# A Nanobody at the Strand and Helix Face of a DUF1795 Protein

The surface this nanobody covers is a set of β-strands flanked by helices, with hydrophobic side chains among polar and charged ones. It belongs to a bacterial DUF1795 domain-containing protein.

Target sequence: MPKFQGSGFAIEFPEQCIDASVYTFAFPAMGNDSPYMTIRVEKRSEAPDLKALVNQEMEALSDKVEAFQLISQAVGKRSGADGIMSICEWGEGPARVRQKLLLMLQCGETVHLYKLSAISLAANQVATDPLFDQLFRSFTPNAIQLP

Starting binder: EVQLVESGGGVVQPGGSLRLSCAASGFTISEHILYWYRQAAGIERELIASILIFDGKSYVKSVKGRFTISRDNSENTMYLQMNSLRAEDTGLYYCAKPKYGGPSIDSIVDNDPDYWGQGTLVTVSS

A model of the two together, with the target as the first chain:
Amino acid sequence: MPKFQGSGFAIEFPEQCIDASVYTFAFPAMGNDSPYMTIRVEKRSEAPDLKALVNQEMEALSDKVEAFQLISQAVGKRSGADGIMSICEWGEGPARVRQKLLLMLQCGETVHLYKLSAISLAANQVATDPLFDQLFRSFTPNAIQLP
Amino acid sequence: EVQLVESGGGVVQPGGSLRLSCAASGFTISEHILYWYRQAAGIERELIASILIFDGKSYVKSVKGRFTISRDNSENTMYLQMNSLRAEDTGLYYCAKPKYGGPSIDSIVDNDPDYWGQGTLVTVSS
Repeated sequence: MPKFQGSGFAIEFPEQCIDASVYTFAFPAMGNDSPYMTIRVEKRSEAPDLKALVNQEMEALSDKVEAFQLISQAVGKRSGADGIMSICEWGEGPARVRQKLLLMLQCGETVHLYKLSAISLAANQVATDPLFDQLFRSFTPNAIQLP
Repeated sequence: EVQLVESGGGVVQPGGSLRLSCAASGFTISEHILYWYRQAAGIERELIASILIFDGKSYVKSVKGRFTISRDNSENTMYLQMNSLRAEDTGLYYCAKPKYGGPSIDSIVDNDPDYWGQGTLVTVSS
């Protein structure tokens, strides 16, 4: 039974267990809405089509929300990982939401798909853009864990 | 110099079809997010369709299933195929381009529409 070591706890899971953890980080001092970022890592046996995944995410979101707008989109590589970043907004008036979404694909001995989502009210953009842009620039796929 | 020229508008009966064209010059359309907007009388322009850098497509709910955005990179032209037209689709249709092409993942910035065509009028007469 593999042992999972959490922060301040340990638990044994059966081997068929899949770790579907989502890391969530909130920044309540940065805005009325407590802007937040989530990070998800998926291990896969084969590399997915990253462009198709991004298109699926954008289409699904646009079908779900009102007044969807894609603000910006960029492709590139970081540390050998392919990445696609999208900035989108939806909703109206003071409730309008802004999201920065990064999907990254690292192919090595195993395939890792990273999904980072930064969410805030669009009205807080002046404060949240510098914060989130710094966080995204610091994100390092396949970072070596220190002992 | 960046230019966008819309064409293909006209008068059509409800249930009819039109194909709008947006001829681009001064840039290569394959490297940009491109937009179609429309403006009815007395209303602000509304975004109705977008085409992404890798040809992903997005539509507002009122046109999804009826309108199709596309581009032909060899002709440097974007299209909007409009089917099952309704009186509510009457308005001035604009294509739009953001300021930047393919920005870097390390320095992504807002890339709002900055260049606009002059518009083509679509009238759906009841």

All structures here are computed, and each change in binding is a model's prediction rather than a measurement.

The binder's CDR2 loop lies near target Lys51, Leu70 and Gln73, while CDR3 follows the strand from target Ile71 to Arg78. Each candidate makes one substitution in the baseline, the best design so far. Substituted residues always belong to the binder, and the residues they touch to the target.

## Loop contacts on strand and helix

The first candidate changes Asp112 to Tyr in CDR3, where the aspartate only grazes target Ile71. Set against the baseline, this variant is a stronger predicted binder. The tyrosine rests against Ile71 and hydrogen-bonds to Glu89, while binder Tyr37 gains a hydrogen bond to target Gln69. A neutral ring probably suits these hydrophobic and acidic neighbours better than a negative charge does. Tyr112 is carried forward.

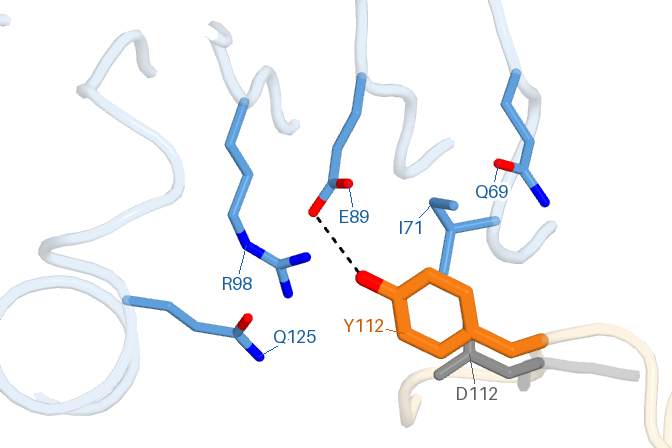
Asp112 to Tyr, with the old side chain gray, the new one orange, and target residues including Ile71 and Glu89 blue. Each close-up shows one of several predicted models, with close polar atoms joined by dashes; a bond that most other predictions lack is treated as absent in the text.

In CDR2, Phe54 to Thr replaces a ring that touches target Lys51, Asn55, Gln73, Val75 and Ile84. With threonine, the binder is expected to bind more avidly. Position 54 gives up Val75 but forms side-chain and backbone hydrogen bonds with Asn55 and Gln73, and binder Ile53 adds a backbone bond to Gln73. The small hydroxyl side chain likely lets the loop pair with both amides. Thr54 joins the baseline.

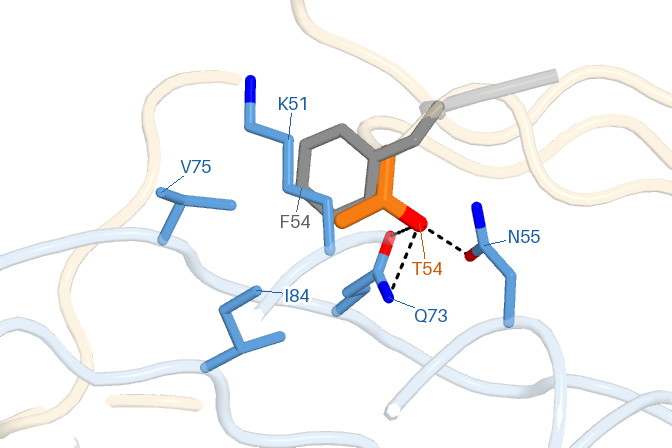
Phe54 to Thr beside target Lys51, Asn55 and Gln73.

Leu52 to Ile reshapes a CDR2 side chain lying against target Met58, Leu70 and Gln73. Per the model, this probably lowers affinity. Isoleucine keeps Leu70 and Gln73 but loses Met58, which suggests that branching nearer the backbone shortens its reach toward the helix. Leucine stays.

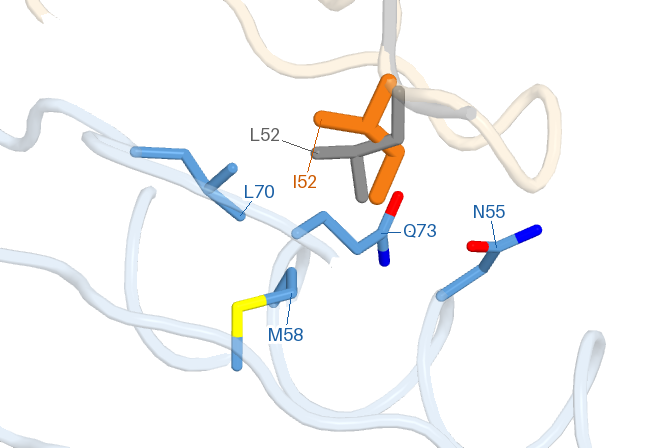
Leu52 to Ile near target Met58, Leu70 and Gln73.

Ile105 to Phe alters a CDR3 residue that covers target Ala74 through Lys77, Gly83 and Met85. The variant is predicted to be equivalent to the baseline and is set aside. The ring reaches further, including to target Leu102 and Met104, but binder Pro103 loses target Ala74 and binder Tyr112 loses its bond to Glu89. Gains and losses may cancel.

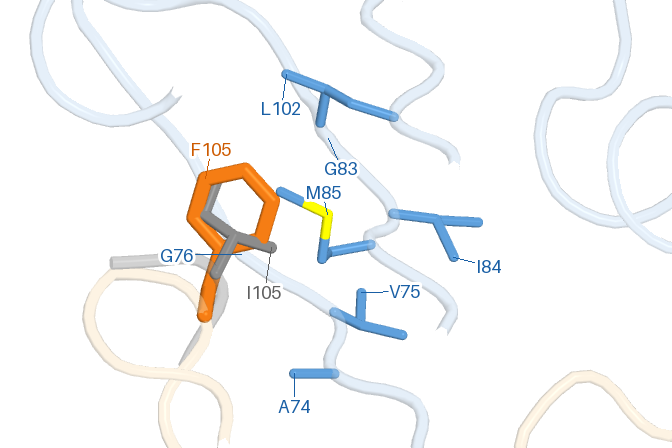
Ile105 to Phe over target Gly76, Gly83, Met85 and Leu102.

Leu52 to Trp replaces the leucine that spans target Met58, Leu70 and Gln73. With tryptophan, the modelled binder may well bind more avidly. The indole gives up Gln73, keeps Met58 and Leu70, and adds Asn55, Glu59 and Phe68. Binder Lys57 gains a backbone hydrogen bond to target Glu59, which loses its salt bridge with binder Lys64. Taken with the isoleucine result, this suggests that fuller contact with the helix helps. Trp52 is kept.

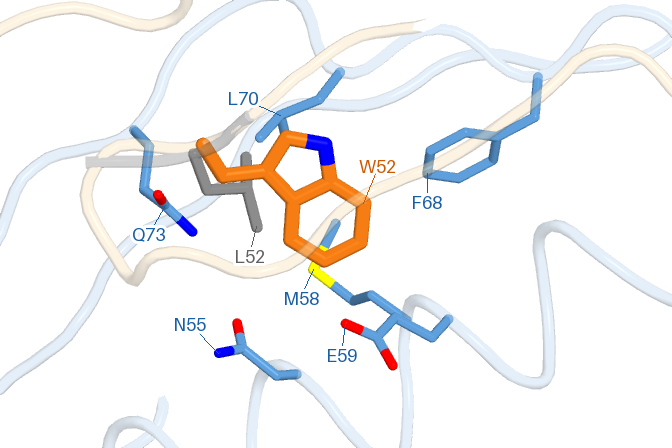
Leu52 to Trp among target Asn55, Met58, Glu59, Phe68 and Leu70.

## Charges and backbone hydrogen bonds

Asp110 to Leu removes a CDR3 charge. The aspartate touches target Ile71, forms a salt bridge with Arg98 and hydrogen-bonds to Gln125, but sits near the similarly charged Asp129. Per the model, the substitution probably does not alter affinity. Leucine lies against Ile71, Ile87 and Arg98, so added packing and relief from repulsion may offset the lost polar bonds. Aspartate remains.

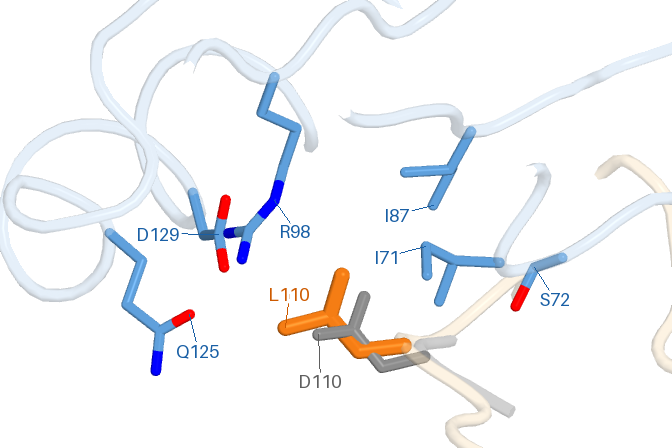
Asp110 to Leu near target Ile71, Arg98, Gln125 and Asp129.

Gly56 to Asp adds a side chain where the CDR2 backbone hydrogen-bonds to target Asn55. Against the baseline, this variant is a far weaker predicted binder. The aspartate forms a salt bridge with Lys51, but the Asn55 bond disappears and the binder sits differently on the target. Glycine may permit a loop shape or close approach that aspartate cannot, and it is retained.

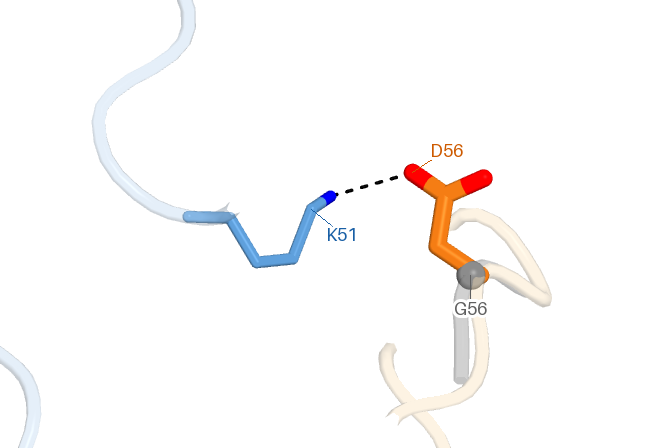
Gly56 to Asp beside target Lys51, with the old binder laid onto the new pose.

In CDR1, Tyr35 to Phe removes the hydroxyl that bonds to the backbone of target Leu70. With phenylalanine, the binder is expected to bind much as before. The ring only brushes Gln69 and Leu70, so the hydrogen bond appears to contribute little. The baseline is unchanged.

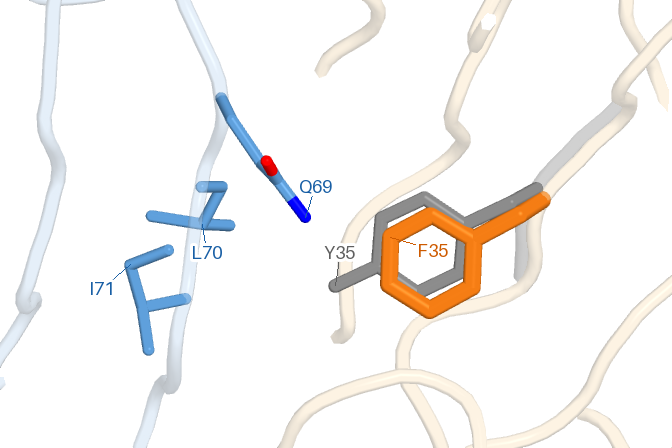
Tyr35 to Phe near target Gln69, Leu70 and Ile71.

## Along the strand from target Gln69 to Arg78

Ile105 to Phe is now made with Trp52 present, the isoleucine again covering target Ala74 through Lys77, Gly83 and Met85. The model indicates that affinity probably stays level. The ring trades Lys77 for Arg78, Ile84 and Leu102, while binder Ile33 and Pro103 lose contact with target Gln73 and Ala74, respectively. Extra bulk seems to bring no net benefit, and isoleucine stays.

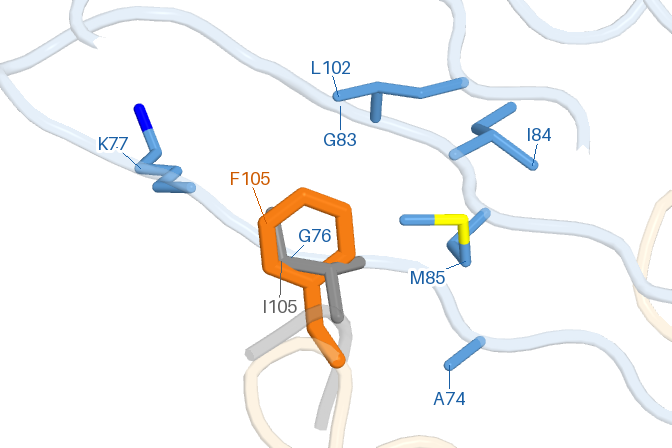
Ile105 to Phe beside target Lys77, Ile84, Met85 and Leu102.

Pro103 to Ile changes a CDR3 residue resting on target Gln73 and Ala74. The variant is an equivalent binder in the prediction and is not adopted. Isoleucine merely skims Ser72 and Ala74, while binder Ile105 shifts its contacts toward target Ile84 and Leu102. The loop may compensate by repacking.

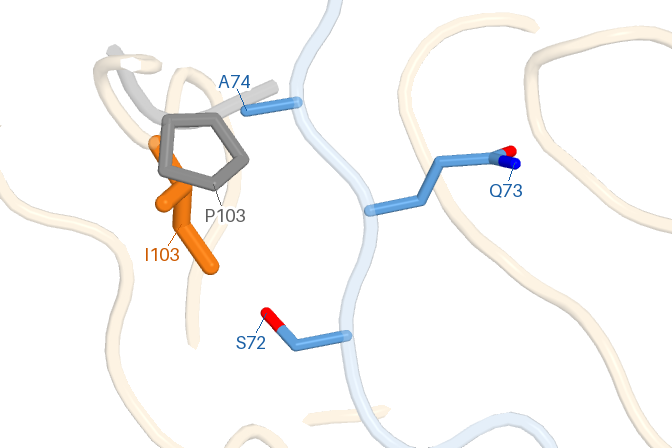
Pro103 to Ile near target Ser72, Gln73 and Ala74.

Thr54 to Tyr replaces the residue that touches target Lys51 and Ile84 and hydrogen-bonds to Asn55 and Gln73. With tyrosine, the binder is predicted to bind less avidly. The ring reaches Val75, but of this position's hydrogen bonds only the backbone one to Asn55 survives, and binder Ile53 also loses Gln73. Like phenylalanine, tyrosine is probably too bulky for this polar network. Threonine stays.

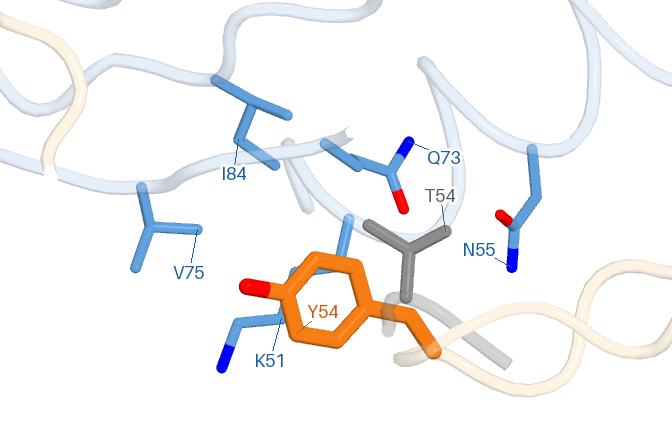
Thr54 to Tyr among target Lys51, Asn55, Gln73 and Val75.

Tyr35 to Ser shortens the side chain that reaches the backbone of target Leu70. Per the model, affinity probably does not change. Serine makes no consistent contact, while binder Tyr112 picks up target Gln69. Neither the ring nor its hydrogen bond seems essential, though tyrosine remains in the baseline.

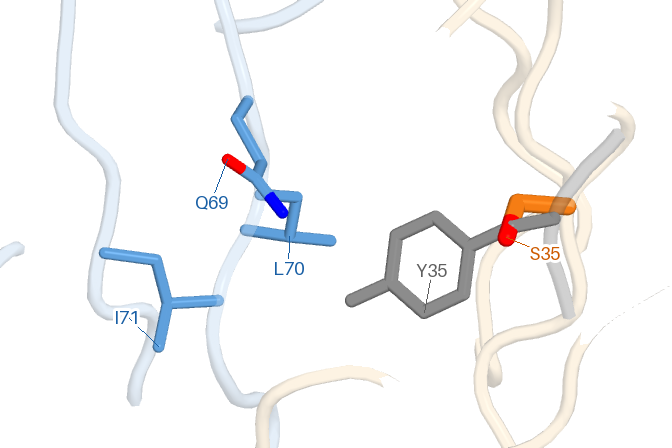
Tyr35 to Ser near target Gln69, Leu70 and Ile71.

Ser104 to Val alters a CDR3 residue in glancing contact with target Ala74. Set against the baseline, the variant is predicted to bind about equally and is not kept. Valine also scarcely meets Ala74, so this side chain probably has little part in the interface.

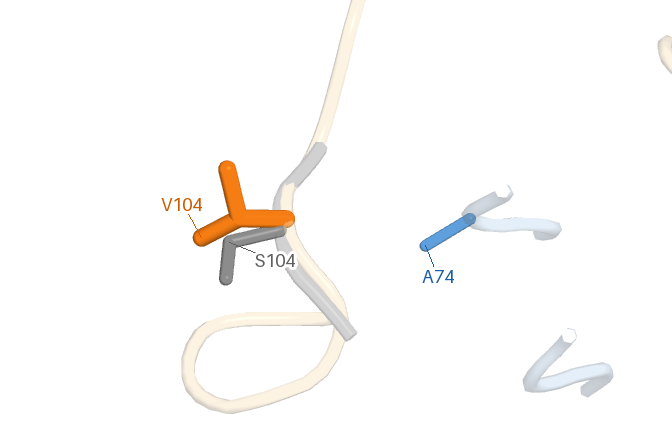
Ser104 to Val beside target Ala74.

Ile108 to Tyr replaces a CDR3 side chain nestled against target Ser72, Gln73, Met85 and Ile87. With tyrosine, the modelled binder may well bind just as before. Of those partners the ring keeps only Met85, but it reaches Asp133, perhaps exchanging one patch for another of similar value. Isoleucine is retained.

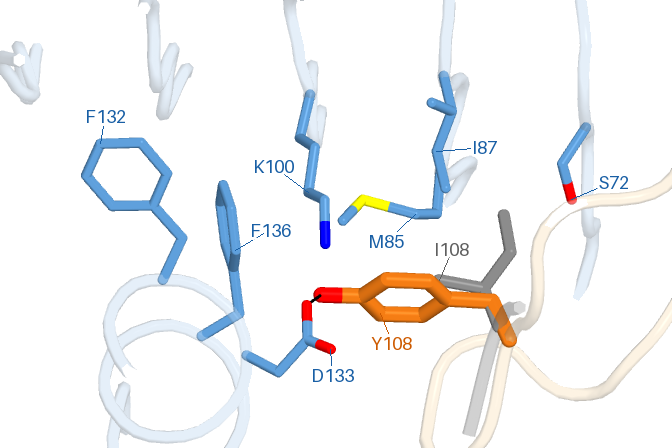
Ile108 to Tyr near target Ser72, Met85, Ile87 and Asp133.

Asn111 to Pro changes a CDR3 residue that touches target Ser72 and pairs backbone to backbone with Ile71. According to the model, this probably lowers affinity. Proline makes only faint contact with either, and binder Ile108 loses target Ser72 and Gln73. Proline has no amide hydrogen and restricts backbone geometry, which likely breaks the pairing. Asparagine stays.

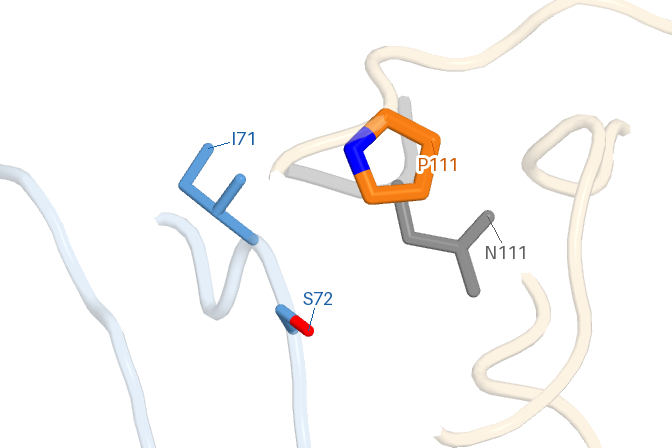
Asn111 to Pro beside target Ile71 and Ser72.

## The whole interface

The best design combines Asp112 to Tyr, Phe54 to Thr and Leu52 to Trp. Its predicted binding is far better than that of the starting binder, and its interface is modelled with confidence.

Final binder: EVQLVESGGGVVQPGGSLRLSCAASGFTISEHILYWYRQAAGIERELIASIWITDGKSYVKSVKGRFTISRDNSENTMYLQMNSLRAEDTGLYYCAKPKYGGPSIDSIVDNYPDYWGQGTLVTVSS

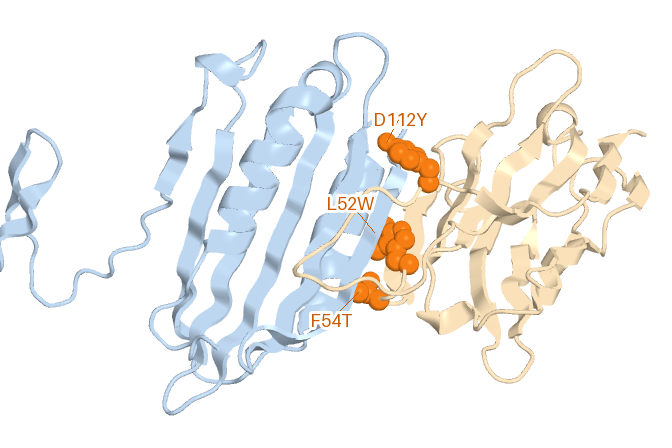
The final complex, with the target pale blue, the binder pale orange, and side chains that differ from the start as orange spheres.

In CDR2, the predictions favor a large aromatic at binder position 52, spanning target Met58, Phe68 and Leu70. They favor a small hydrogen-bonding residue at 54, facing target Asn55 and Gln73, and glycine at 56.

In CDR3, they favor tyrosine over aspartate at 112 and a residue at 111 that can pair with the backbone of target Ile71. Binder positions 105 and 108 cover the strands around target Met85, where isoleucine serves as well as the aromatics tried. Binder positions 35, 103, 104 and 110 tolerate the substitutions tested without predicted gain.

The choices the predictions discourage in the binder are isoleucine at 52, aromatic bulk at 54, proline at 111 and, most strongly, aspartate at 56.